The target is a hemerythrin-like metal-binding protein from Rhodocyclales. Its site is a mostly helical surface, with exposed aliphatic and aromatic side chains bordered by charged residues and loops. A 64-residue minibinder covers it with two helices and the loop between them.

Target sequence: MPIFWRPQFRIGHDDIDADHRYLILLINTVELVLRFPDDPRNVELALTELRRYAEDHFEREERIQIAYGYLHLDQHKLEHRALLAELDILVQRIHATLEDSDGGVEGVKAQSGEITAFLRKWLVDHVMKSDMQLVPLFRKSVVR

Starting binder: QNLEVLLEIAKSYVKIPLPFNAIAVLYLIYKVYMERKDEIPQTEETEKVLEQVKERYEKAKANQ

All structures here are computed, and each change in binding is a prediction rather than a measurement.

The first mutant combines p.Val5Ala, p.Ser12Tyr and p.Tyr13Leu in the binder's first helix, and is predicted to bind far better than the start. Where Ser12 only grazed target Leu25, Tyr12 lies against target Phe4, Trp5, Ile24 and Leu25 and hydrogen-bonds to the backbone of Arg21. Leu13 still meets target Leu25 but gives up hydrogen bonds to its backbone and to Thr29, while Ala5 keeps the contact with target Pro2. An aromatic ring covering a hydrophobic patch is a plausible source of the gain, though no substitution is tested alone. All three are carried forward.

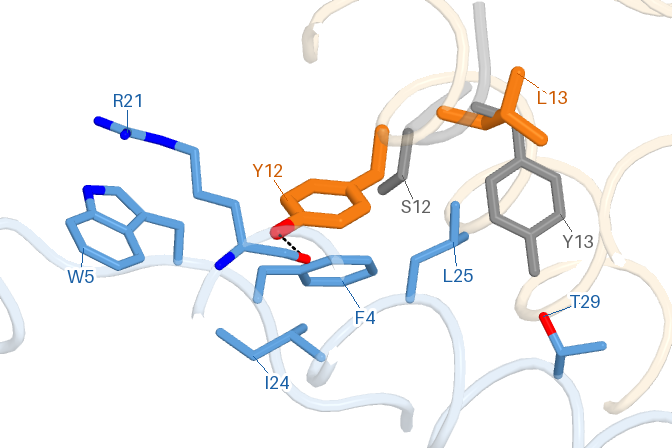
Substitutions p.Ser12Tyr and p.Tyr13Leu, old side chains gray and new ones orange, with target Phe4, Trp5, Arg21, Ile24, Leu25 and Thr29 in blue. Dashes in these pictures mark polar contacts in a single prediction; the text counts only contacts that most of the models share.

With p.Glu4Thr, predicted affinity decreases sharply from the best design so far. Neither side chain touches the target consistently, although contacts with target Trp5, Arg21 and Val33 disappear elsewhere. Local contacts do not explain the result; threonine's weaker preference for helices may contribute.

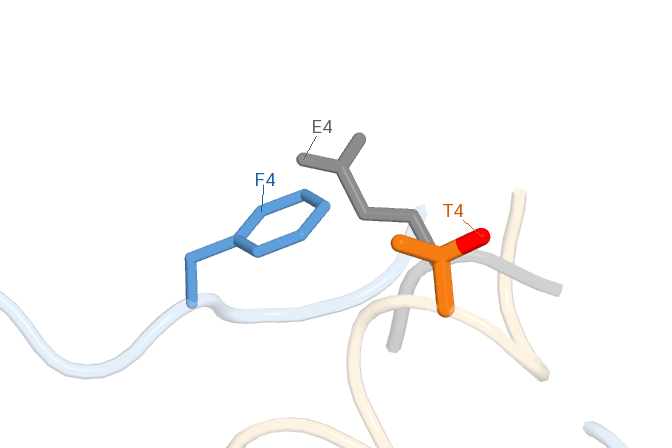
Substitution p.Glu4Thr with target Phe4, the old binder overlaid on the new pose.

The p.Leu13Val mutant is predicted to bind worse. Valine still reaches target Leu25, but binder Tyr12 loses target Trp5 and binder Ile16 loses target Arg21. A shorter, beta-branched side chain may support this end of the helix less well, and Leu13 stays.

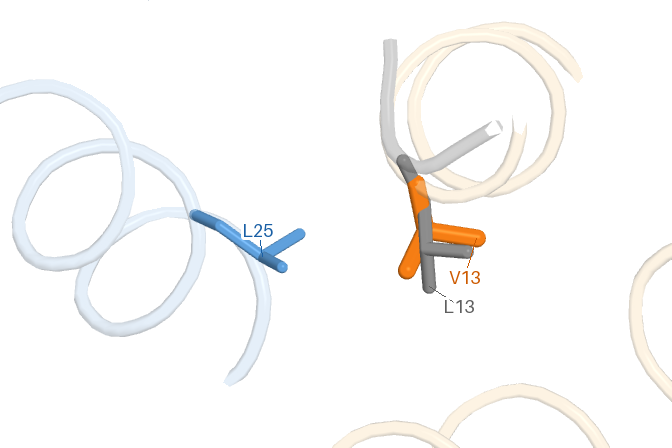
Substitution p.Leu13Val beside target Leu25.

Pairing p.Leu6Trp in the first helix with p.Ala24Lys in the second makes the binder much less likely to bind, by the model. Leu6 rested on target Leu32, whereas Trp6 only brushes target Leu25 and Thr29. Lys24 keeps target Leu45 but loses Glu49, despite their opposite charges. The binder shifts, suggesting that one or both larger residues fit poorly.

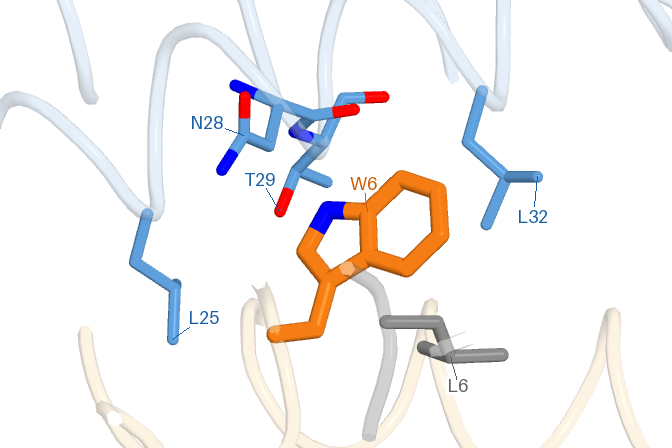
Substitution p.Leu6Trp with target Leu25, Asn28, Thr29 and Leu32, the old binder overlaid on the new pose.

With p.Ile9Val in the first helix, predicted affinity increases. Valine keeps isoleucine's contacts with target Pro2, Asn28 and Leu32. Binder Ala5 now reaches target Arg35 and binder Leu6 reaches target Phe36, although some packing against target Trp5 and Asn42 is lost. Trimming a methyl group may let the helix settle more comfortably. This becomes the best design so far.

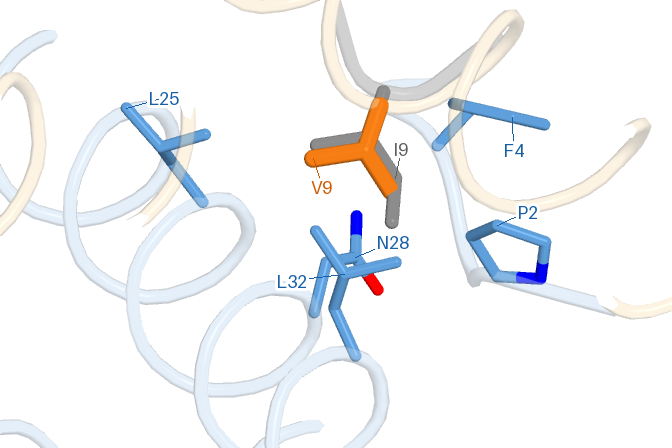
Substitution p.Ile9Val among target Pro2, Phe4, Leu25, Asn28 and Leu32.

A mutant carrying p.Asn2Lys and p.Leu28Gln is predicted to bind far worse. In the second helix, Leu28 nestled among target Thr29, Val33, Asn42, Leu45 and Ala46; Gln28 instead hydrogen-bonds to target Asn28 as the binder shifts. Lys2 leaves target Arg35 and Phe36 for a backbone hydrogen bond with target Tyr22. A polar amide probably suits leucine's largely nonpolar niche badly, but either substitution could contribute.

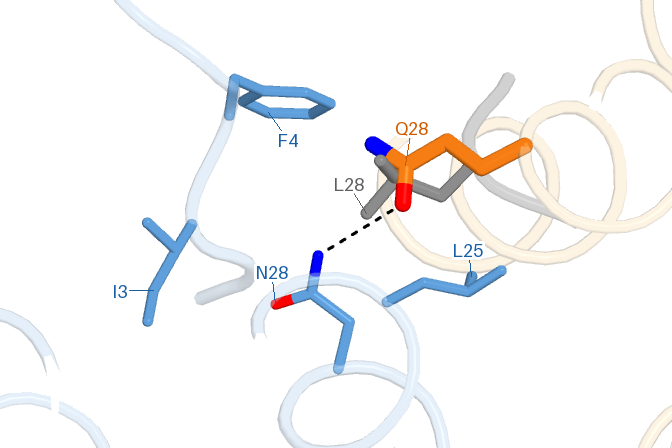
Substitution p.Leu28Gln with target Ile3, Phe4, Leu25 and Asn28, the old binder overlaid on the new pose.

Together, p.Asn2Trp, p.Val9Gln and p.Lys31Asp greatly decrease predicted affinity. In a shifted pose, Trp2 meets target Pro2, Glu31 and Leu32, while Gln9 abandons valine's partners for target Leu25. Asp31 loses lysine's salt bridge to target Asp39 and its hydrogen bond to Asn42. Charge repulsion and lost hydrophobic packing are both reasonable explanations.

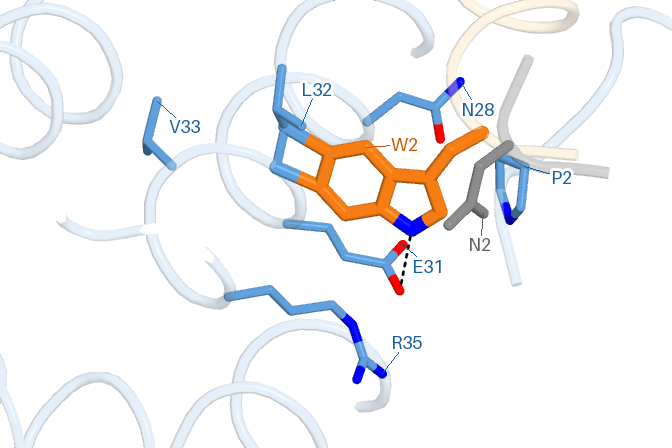
Substitution p.Asn2Trp with target Pro2, Glu31, Leu32 and Arg35, the old binder overlaid on the new pose.

The single substitution p.Asn2Asp leaves the binder less likely to bind, by the model. Aspartate stays against target Arg35 and Phe36 and turns the hydrogen bond with Arg35 into a salt bridge. However, binder Ala5 and Leu6 lose their contacts with those residues. A new salt bridge does not guarantee a gain, and the mutant is set aside.

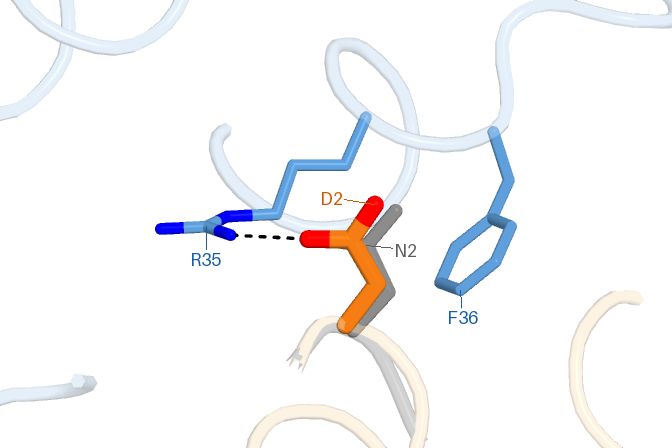
Substitution p.Asn2Asp beside target Arg35 and Phe36.

Combining p.Pro19Tyr in the loop with p.Val32Tyr in the second helix gives a mutant predicted to bind far worse. Pro19 had lain against target Tyr22 and Tyr53, and binder Val32 against target Leu32 and Phe36. The mutant cannot be placed reliably, so a loosened loop or a crowded helix remains conjecture.

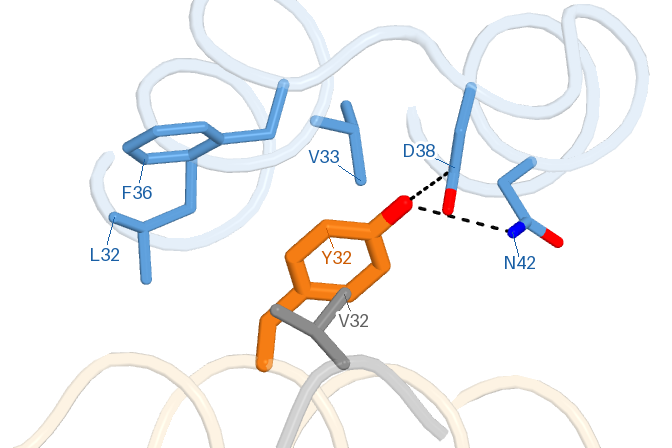
Substitution p.Val32Tyr with target Leu32, Val33, Phe36, Asp38 and Asn42.

For p.Leu6Lys with p.Glu8Thr, predicted affinity decreases steeply. Leu6 had touched target Leu32 and Phe36, and binder Glu8 had lain along target Met1, Pro2 and Phe4. Neither replacement holds a lasting contact, and the binder sits differently. Lysine's charge is plausibly a poor match for leucine's hydrophobic partners, though threonine may also matter.

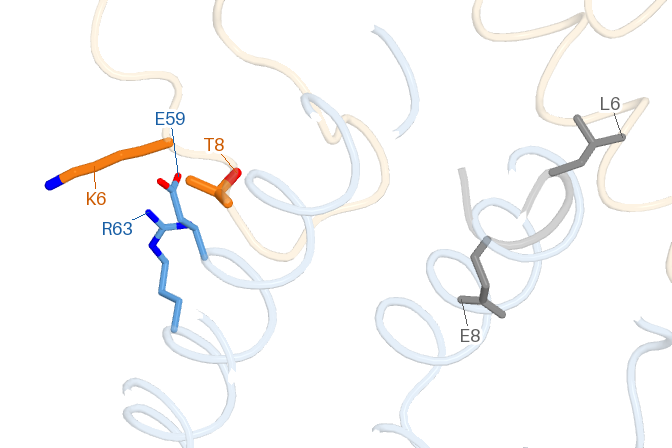
Substitutions p.Leu6Lys and p.Glu8Thr with target Glu59 and Arg63, the old binder overlaid on the new pose.

The mutant with p.Glu8Leu, p.Pro19Glu and p.Ala24Asp is far less likely to bind, by the model. No dependable arrangement emerges, so there are no new contacts to read. Chemically, it puts one acid where proline met the target's tyrosines, and another near target Glu49, where repulsion is possible.

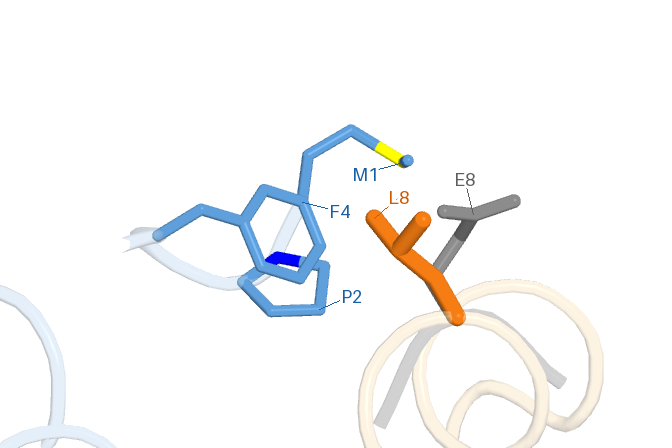
Substitution p.Glu8Leu with target Met1, Pro2 and Phe4, the mutant overlaid on the earlier pose.

With p.Val9Ile and p.Leu28Asn, the design is predicted to bind much worse. The binder rearranges so that Ile9 occupies Leu28's former niche, while Asn28 merely skims target Leu25. Isoleucine at position 9 was compatible with the original pose earlier, which points to the loss of the nonpolar Leu28 as the main cause.

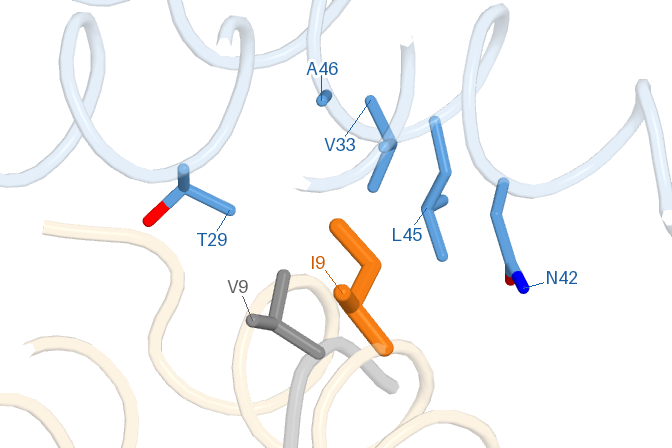
Substitution p.Val9Ile with target Thr29, Val33, Asn42, Leu45 and Ala46, the old binder overlaid on the new pose.

Pairing p.Asn2Asp with p.Val32Leu yields a mutant predicted to bind better. Asp2 again forms its salt bridge to target Arg35, with the same losses at binder Ala5 and Leu6. The binder's new Leu32 keeps valine's partners, target Leu32 and Phe36, and binder Lys31 regains its packing against target Asn42. Since p.Asn2Asp alone was unfavorable, the gain probably depends on leucine, whose longer reach may fill this hydrophobic patch better. Both substitutions are kept.

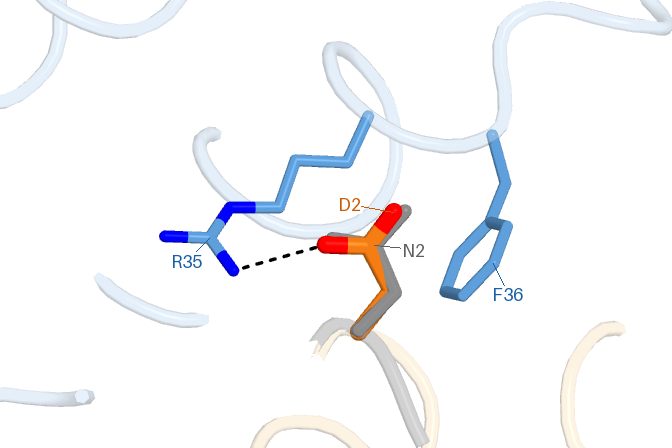
Substitution p.Asn2Asp with target Arg35 and Phe36.

Introducing p.Asn21Asp in the loop and p.Glu35Lys in the second helix strongly decreases predicted affinity. Asn21 had only lightly touched target Glu49 and Arg52, and binder Glu35 sat near the like charge of target Asp38. Reversing that charge looks helpful on paper, yet the mutant finds no convincing placement. The old contacts do not explain so large a loss.

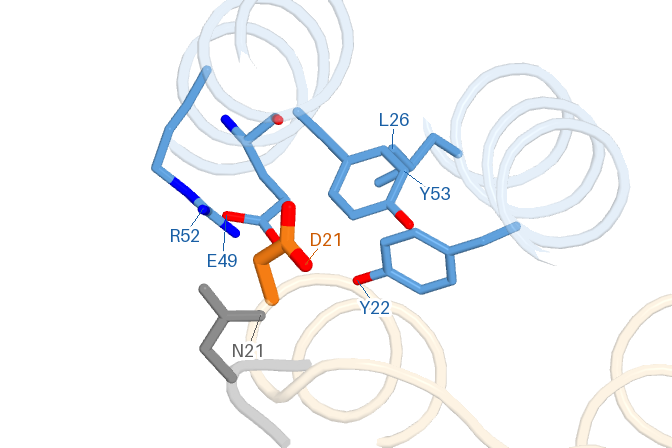
Substitution p.Asn21Asp with target Tyr22, Leu26, Glu49, Arg52 and Tyr53, the mutant overlaid on the earlier pose.

A mutant with p.Asn21Asp, p.Ala24Thr and p.Glu35Lys is predicted to bind far worse than the best design so far. The binder takes another orientation, with Asp21 touching target Pro2 and forming a salt bridge to Arg35. Thr24 leaves target Leu45 and Glu49 and just grazes Phe4, while binder Lys35 has no stable partner. Adding threonine does not rescue the previous pair.

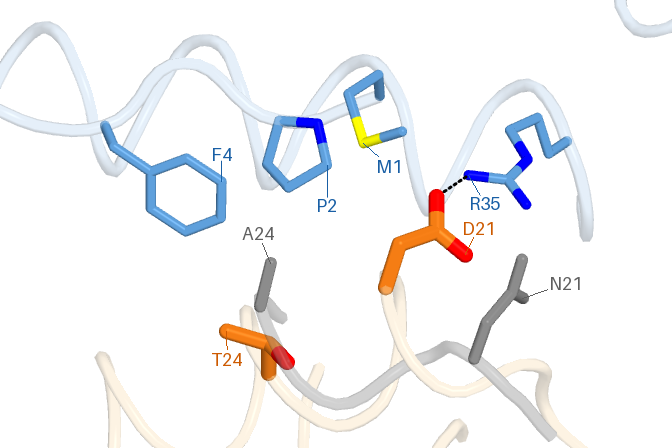
Substitutions p.Asn21Asp and p.Ala24Thr with target Met1, Pro2, Phe4 and Arg35, the old binder overlaid on the new pose.

Combining p.Glu8Gln, p.Pro19Asp and p.Leu32Met makes binding much less likely, by the model. All three positions change partners in a different pose: Gln8 brushes target Asn42 and Leu45, Asp19 pairs with target Arg35, and Met32 lies on target Tyr22 and Leu25. Losing proline may disturb the loop, but its effect cannot be separated from the others.

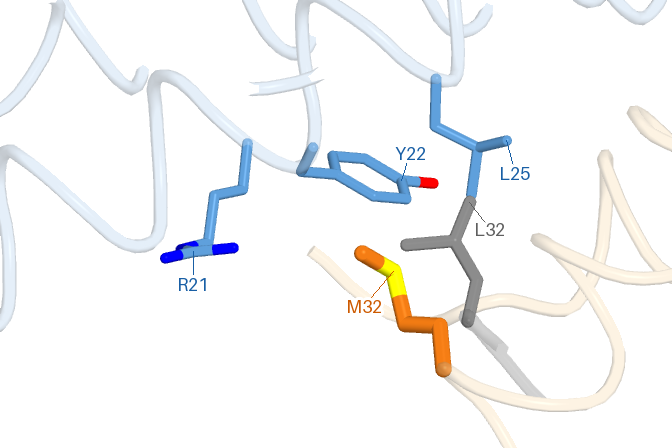
Substitution p.Leu32Met with target Arg21, Tyr22 and Leu25, the old binder overlaid on the new pose.

The best design overall carries p.Asn2Asp, p.Val5Ala, p.Ile9Val, p.Ser12Tyr, p.Tyr13Leu and p.Val32Leu. It is predicted to bind far better than the start, with a confidently modelled interface.

Final binder: QDLEALLEVAKYLVKIPLPFNAIAVLYLIYKLYMERKDEIPQTEETEKVLEQVKERYEKAKANQ

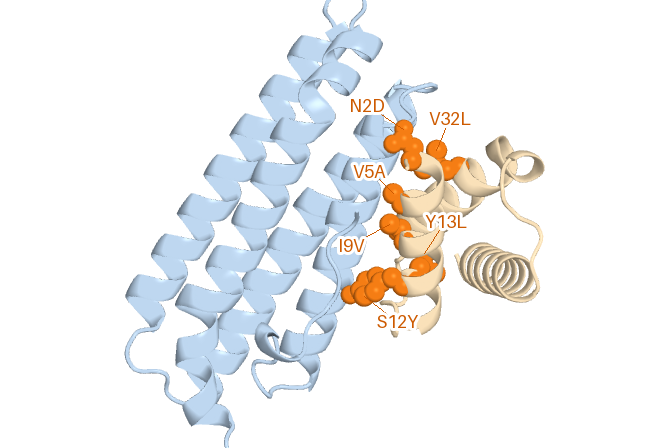
The final complex, target pale blue and binder pale orange, with side chains that differ from the start as orange spheres.

Against this target, the predictions favor a well-fitted hydrophobic face with polar contacts at its rim. On the binder's first helix, that means a compact valine at 9 and leucine rather than valine at 13, alongside Ala5, Leu6 and an aromatic Tyr12 covering target Phe4, Ile24 and Leu25. On the second helix, they favor leucine at 28 in the niche around target Val33 and Leu45, and leucine at 32 against target Phe36. The best design also retains binder Pro19 against the target's tyrosines, a small Ala24, and Lys31 opposite target Asp39, although these were only changed in combination.

The predictions argue against polar replacements at binder positions 6, 9 and 28, bulky aromatics at 6 and 32, and replacing Pro19, with the caution that this evidence comes from combined substitutions. They also disfavor threonine at 4, away from the interface, and give no reason to add a charge simply because an opposite one lies nearby.